Designing a nanobody against immunity protein 10

The target is immunity protein 10 of a polymorphic toxin system from Gallaecimonas pentaromativorans: MVGIKDFKIEKKADAGRVRVECSYTSEMLGQKIKHQITVSEVMFNKGFSLIGDMLDKHTGAFDFIEDGVEFLVDYGGPDYQPVVNILVVKGEEVASLAIPEDECRAFLATLNL

The starting nanobody binder, numbered sequentially rather than by an antibody scheme: QVQLQESGGGLVQAGGSLRLSCAASERESRIRSVGWFRQAPGREREFLAQIWVIVDVAYYAESVKDRTTISRDNAKNTVYLEMNNLNADDTGIYFCAARLRGDDEEGVAERYWGQGTQVTVSS

All structures and outcomes here are computed predictions, untested by experiment.

1. The starting binder is the first reference. Its I54 grazes target E70 and L72, and its R101 forms salt bridges with target D63 and E70. What does I54L+R101F do to affinity? Prediction: it reduces it, leaving no reliable binding pose. Phenylalanine cannot pair with those acids, a plausible cost, though I54L may contribute.

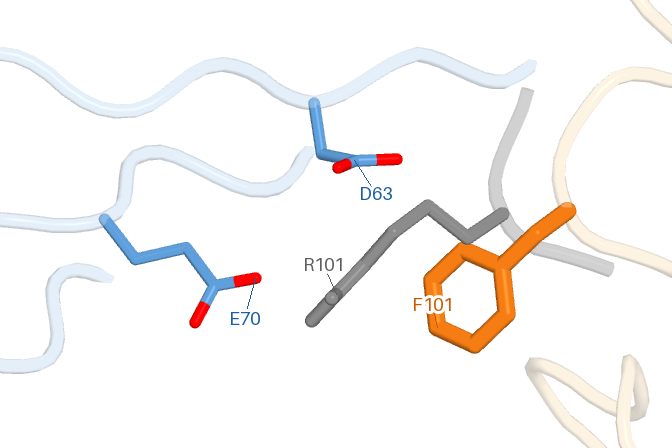
R101F near target D63 and E70, with the old side chain in gray, the new in orange and target residues in blue. In every panel, a dashed line is a polar contact in that particular model; some don't hold up in repeat predictions, and the text doesn't count them.

2. Binder S33 hydrogen-bonds to target D74, and binder V55 rests on target V89 and V94. Is S33G+V55T a tighter or looser binder than the reference? Prediction: much looser, with an uncertain pose. Glycine removes a bonding hydroxyl while threonine adds one to a greasy contact; either could hurt.

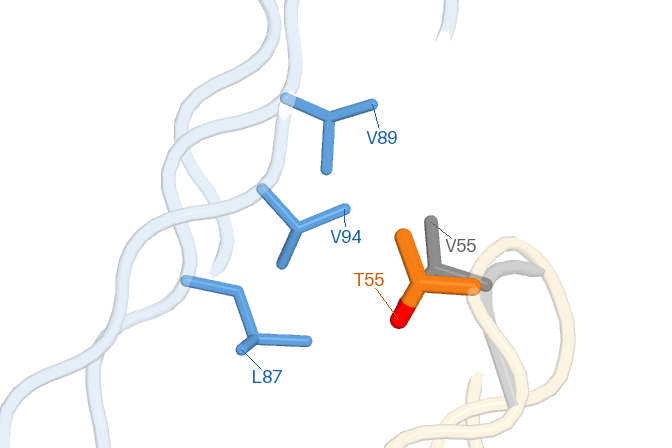
V55T, overlaid on the reference pose, near target L87, V89 and V94.

3. Besides V55 on the target valines, the binder has G102 brushing target D63. In which direction does V55I+G102D shift affinity? Prediction: steeply downward, with no trustworthy pose. Isoleucine may crowd the valines, or the new aspartate may repel D63.

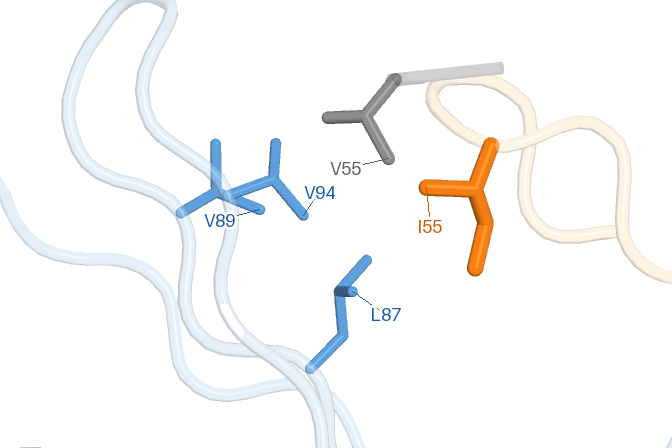
V55I near target L87, V89 and V94.

4. Binder R32 pairs with target D63 and D74 and hydrogen-bonds to the backbone of target F62 and V73. Binder V108 skims target A61. Which way does affinity move with R32Y+V108I? Prediction: far downward, and the pose is unresolved. Tyrosine may fit this site poorly, but the larger isoleucine could also be responsible.

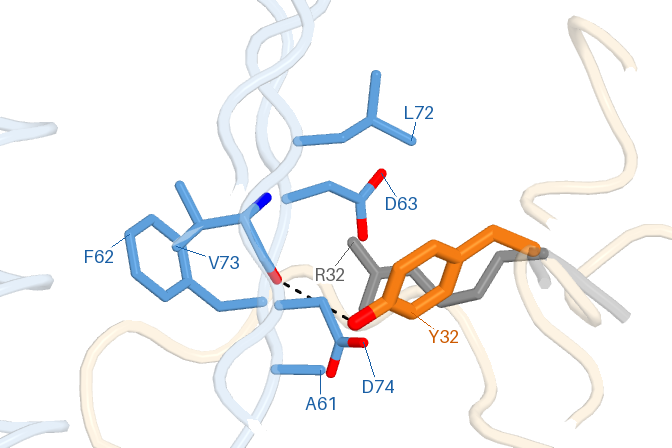
R32Y among target F62, D63, V73 and D74.

5. Binder R32 holds that same polar network, while binder G107 lightly touches target A61, F62 and D63. Is R32K+G107N positive, negative or null for affinity? Prediction: strongly negative, without a dependable pose. Lysine preserves the charge, so charge at 32 appears insufficient to secure this pair.

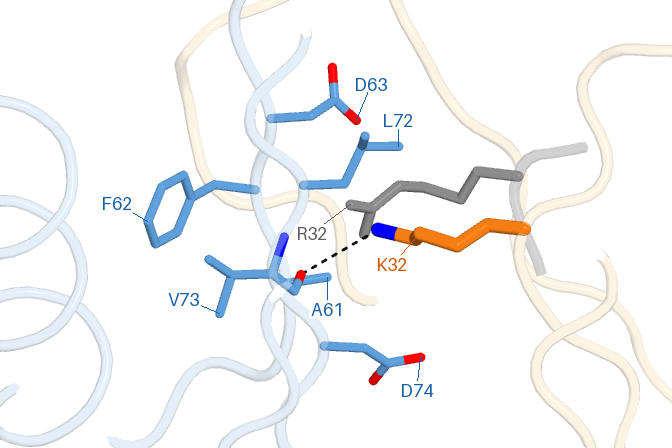
R32K among target F62, D63, V73 and D74.

6. Near R32 and its acidic partners, binder W52 lies across target L72, V73, D74, N85 and L87. What does R32P+W52Y do to the interaction? Prediction: it loosens it greatly, and no clear pose emerges. Proline may distort CDR1, and tyrosine offers less surface to cover the target's strands.

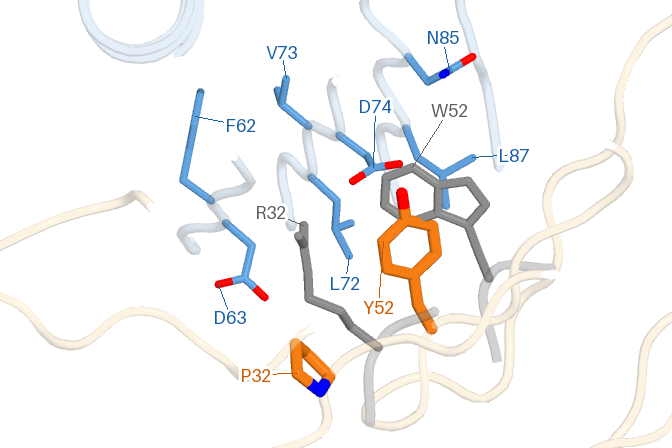
W52Y and R32P near target D63, L72, D74 and L87.

7. Binder R32 bridges target D63 and D74, and binder A109 sits against target A61, sharing a backbone hydrogen bond. How does R32L+A109T affect affinity? Prediction: it raises it greatly, and this candidate becomes the reference. L32 only grazes target A61, L72, V73 and D74, while T109 settles on target T59. Binder I54 gains packing on target L72 and L87, and binder Y59 on target V83, though binder Q50 loses its bond to target D74. Better nonpolar packing may outweigh the lost salt bridges, but neither mutation can be credited alone.

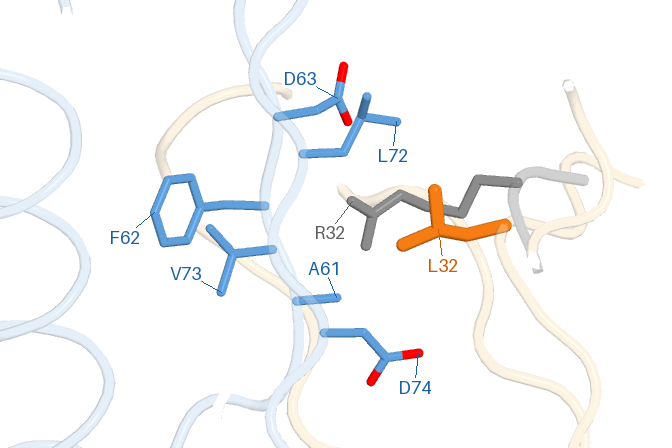
R32L near target A61, L72, V73 and D74.

8. Binder D104 brushes target F62 and D63. Binder R111 lies against target G76 and hydrogen-bonds to its backbone and to target Q81. Does D104E+R111K bind more tightly or more loosely? Prediction: far more loosely, with the pose in doubt. Both charges survive, so altered reach or hydrogen bonding may be the cause.

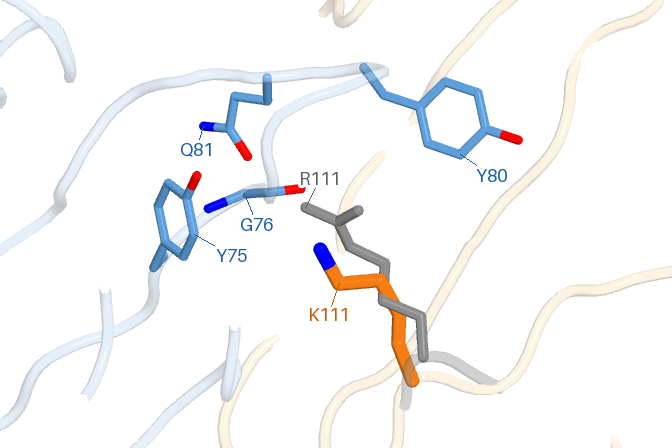
R111K, overlaid on the reference pose, near target G76, Y80 and Q81.

9. Binder R99 packs against target G60 and A61, pairs with target D74 and bonds to the backbone of target Y75. Binder L100 skims A61. Where does R99L+L100I send affinity? Prediction: sharply downward, with no reliable pose. Leucine can make neither of arginine's polar links, the likeliest explanation.

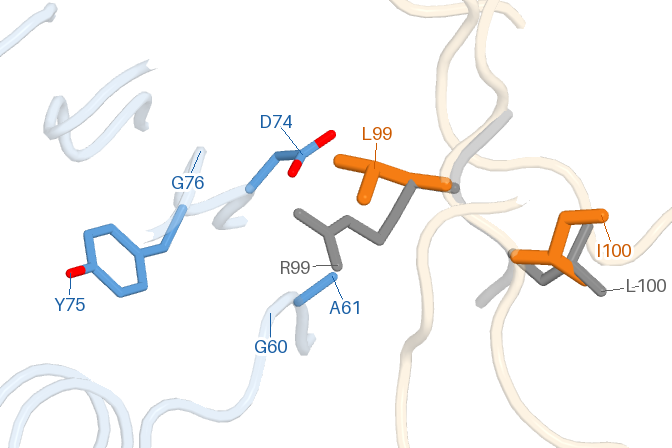
R99L and L100I, overlaid on the reference pose, near target A61, D74 and Y75.

10. Binder S33 bonds to target D74, and binder E105 forms a salt bridge with target K46. Which direction does affinity take with S33E+E105M? Prediction: a long way down, and the pose is uncertain. Glutamate at 33 probably repels D74, while methionine gives up the charge pair.

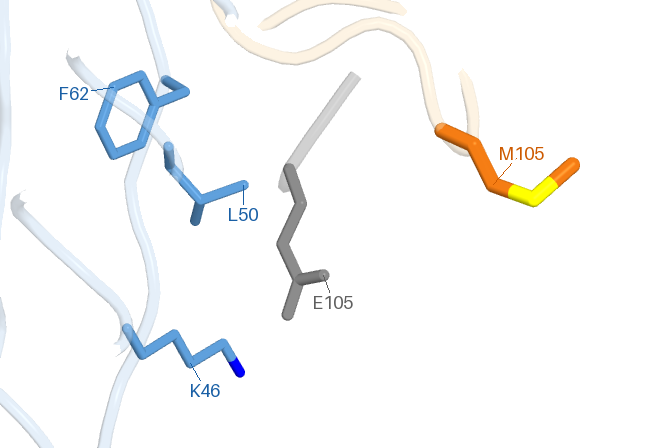
E105M, overlaid on the reference pose, near target K46, L50 and F62.

11. Binder S33 and R99 both engage target D74. Would you rate S33H+R99Y positive, negative or null for affinity? Prediction: very negative, with no convincing pose. Two rings replace a small hydroxyl and a flexible cation, probably leaving D74 poorly partnered.

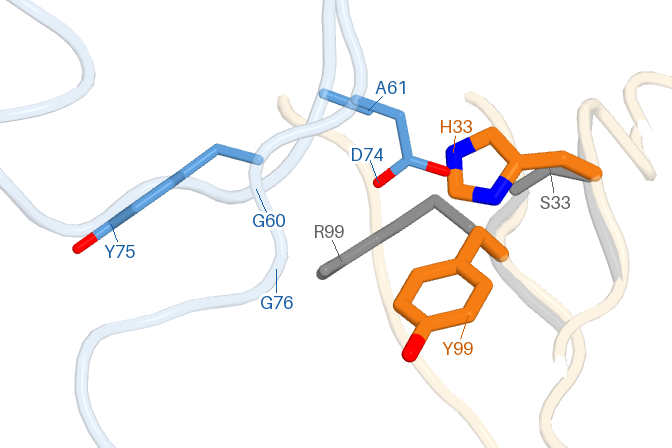
R99Y and S33H, overlaid on the reference pose, near target A61, D74 and Y75.

12. Binder E106 now just reaches target T59, and binder G107 grazes target A61 and F62. What happens to the interaction with E106S+G107I? Prediction: it tightens greatly, giving a new reference. S106 makes only glancing contacts, but I107 nestles against D53, M54 and K57 of a target helix and against F62. Binder R99 gains a hydrogen bond to target T59, and binder E105 a backbone bond to target D63, while I54 and R111 lose some packing. Filling this partly hydrophobic site plausibly drives the gain, although S106 may help.

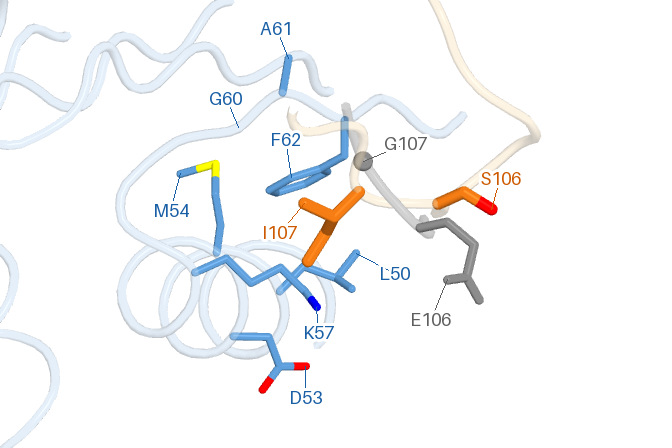
G107I and E106S near target D53, M54, K57 and F62.

13. Binder L32 now rests on target L72, and binder I107 fills the site beside the helix. What does L32F+I107N do to affinity? Prediction: it reduces it sharply. F32 spreads onto target A61, F62 and D63, but N107 merely brushes A61 and F62. Losing the helix contact probably costs more than any benefit from the ring.

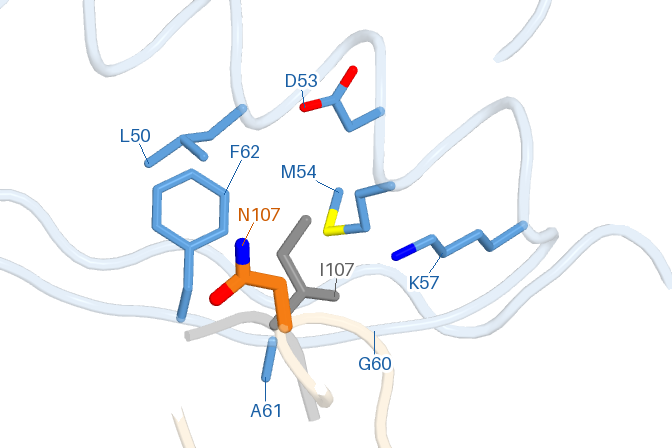
I107N near target D53, M54, K57 and F62.

14. Binder Y59 lies on target V83, N85 and A98, while binder R111 now only skirts the target around G76, Y80 and Q81. Is Y59F+R111D tighter or looser than the reference? Prediction: much looser. F59 retains only N85, and D111 packs against Y80. The missing hydroxyl may unseat the ring, and an acid may be unwelcome on this acid-rich face.

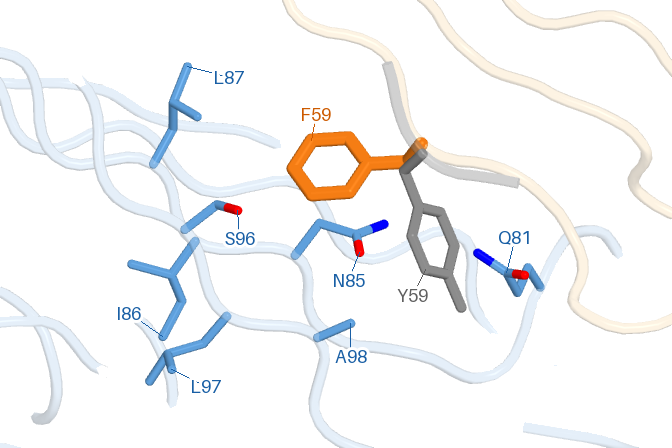
Y59F near target N85, L87 and A98.

15. With binder Y59 on target V83, N85 and A98, and binder R111 at the fringe, how does Y59W+R111K shift affinity? Prediction: in neither direction appreciably, so the reference stays. W59 covers target Q81, V83 and N85, and K111 remains peripheral. Both seem tolerable here, suggesting that candidate 8 suffered from D104E or from R111's closer contacts in that reference.

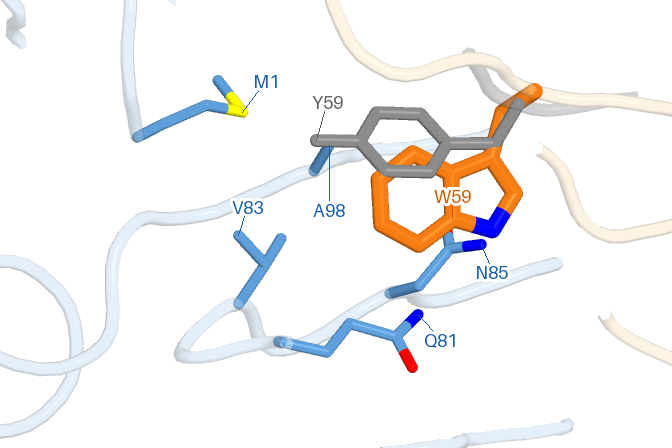
Y59W near target Q81, V83 and N85.

16. Binder D104 packs against target F64, close to the like-charged target D63, and binder R111 touches the target lightly. Which way does affinity move with D104W+R111D? Prediction: far downward. W104 covers target D63, F64 and I65, but D111 has no lasting contact, and binder Y59 slips off target V83 and A98. Charge reversal at 111 may outweigh the added packing, though tryptophan itself could disturb the loop.

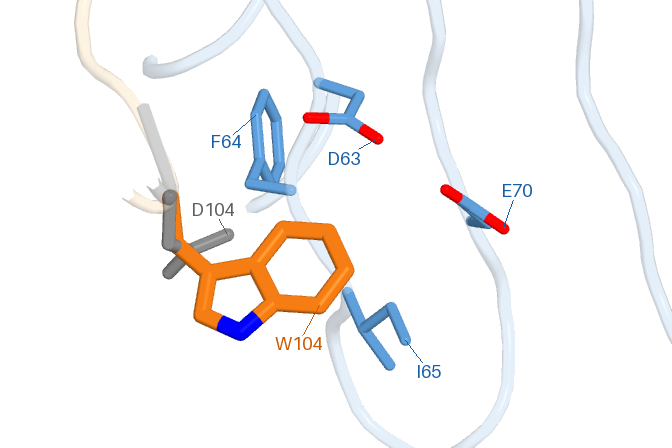
D104W near target D63, F64 and I65.

17. Again binder Y59 spans target V83, N85 and A98, and binder R111 grazes the region around target Y80. Is Y59F+R111N positive, negative or null for affinity? Prediction: heavily negative. F59 touches target N85 and S96, and N111 loses steady contact. No acid is added this time, which points toward the lost hydroxyl or the lost positive charge.

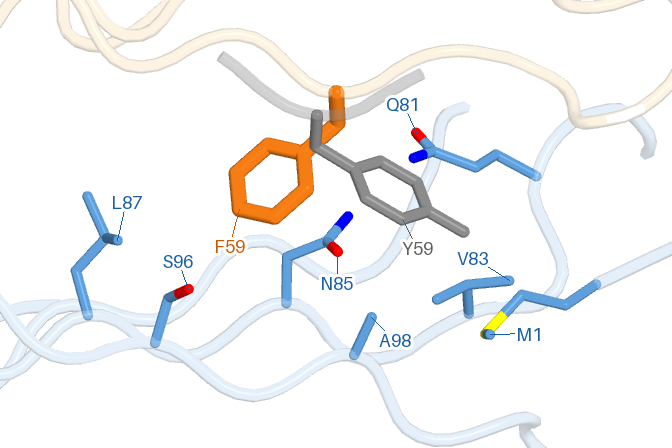
Y59F near target V83, N85, S96 and A98.

18. Binder S33 bonds to target D74, and binder Y59 covers its usual patch around target N85. What does S33G+Y59F do to the interaction? Prediction: it loosens it substantially. G33 loses touch with the target, F59 keeps only N85, and binder E105 loses its backbone bond to target D63. Every Y59F candidate sheds V83 and A98, suggesting the hydroxyl helps seat the ring, though the mutation is never tested alone.

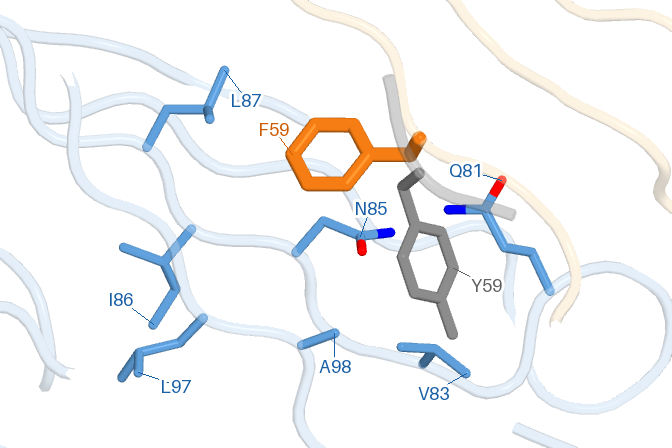
Y59F near target V83, N85 and A98.

19. Binder R99 pairs with target D74 and bonds to target T59, G60 and Y75, while binder R101 bridges target D63 and E70. How does R99L+R101N affect affinity? Prediction: it reduces it severely, leaving no dependable pose. Removing both cations probably strands the target's acidic cluster.

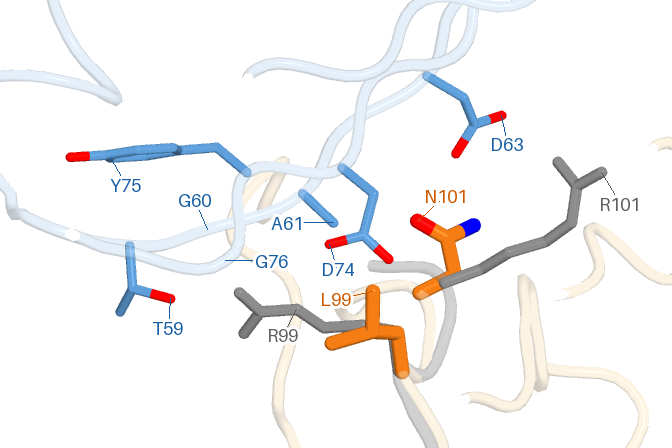
R99L and R101N, overlaid on the reference pose, near target D63, D74 and Y75.

The best design is candidate 12, carrying R32L+E106S+G107I+A109T. It is predicted to bind far better than the start, with a confidently modelled interface: QVQLQESGGGLVQAGGSLRLSCAASERESRILSVGWFRQAPGREREFLAQIWVIVDVAYYAESVKDRTTISRDNAKNTVYLEMNNLNADDTGIYFCAARLRGDDESIVTERYWGQGTQVTVSS

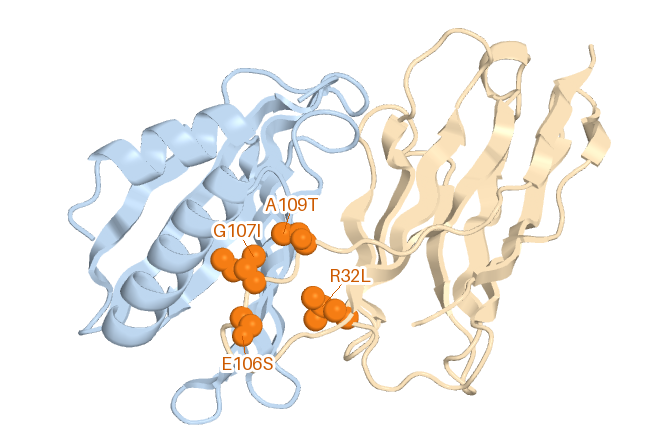
The final complex, with the target in pale blue, the binder in pale orange and side chains that differ from the start as orange spheres.

What does this target want? Because mutations come in pairs, individual preferences remain inferences. The predictions favor arginines at binder 99 and 101 facing target D74, D63 and E70, a small hydrogen-bonding serine at 33 beside D74, and glutamate at 105 opposite target K46.

Around these polar anchors, they favor fitted hydrophobic side chains: isoleucine at 107 against target M54 and F62, leucine at 32 on target L72, and W52 and V55 across the target's strands. T109 rests on target K57 and T59, and framework residues F37, R45 and W113 surround target Y80. Position 59 suits a ring with a polar group, tyrosine or tryptophan, and 111 seems to prefer a positive charge.

The predictions discourage uncharged replacements at 99 or 101, asparagine at 107, phenylalanine at 59 and new acids near the target's own. Even conservative swaps deserve caution, and extra contacts at one position do not guarantee a better design.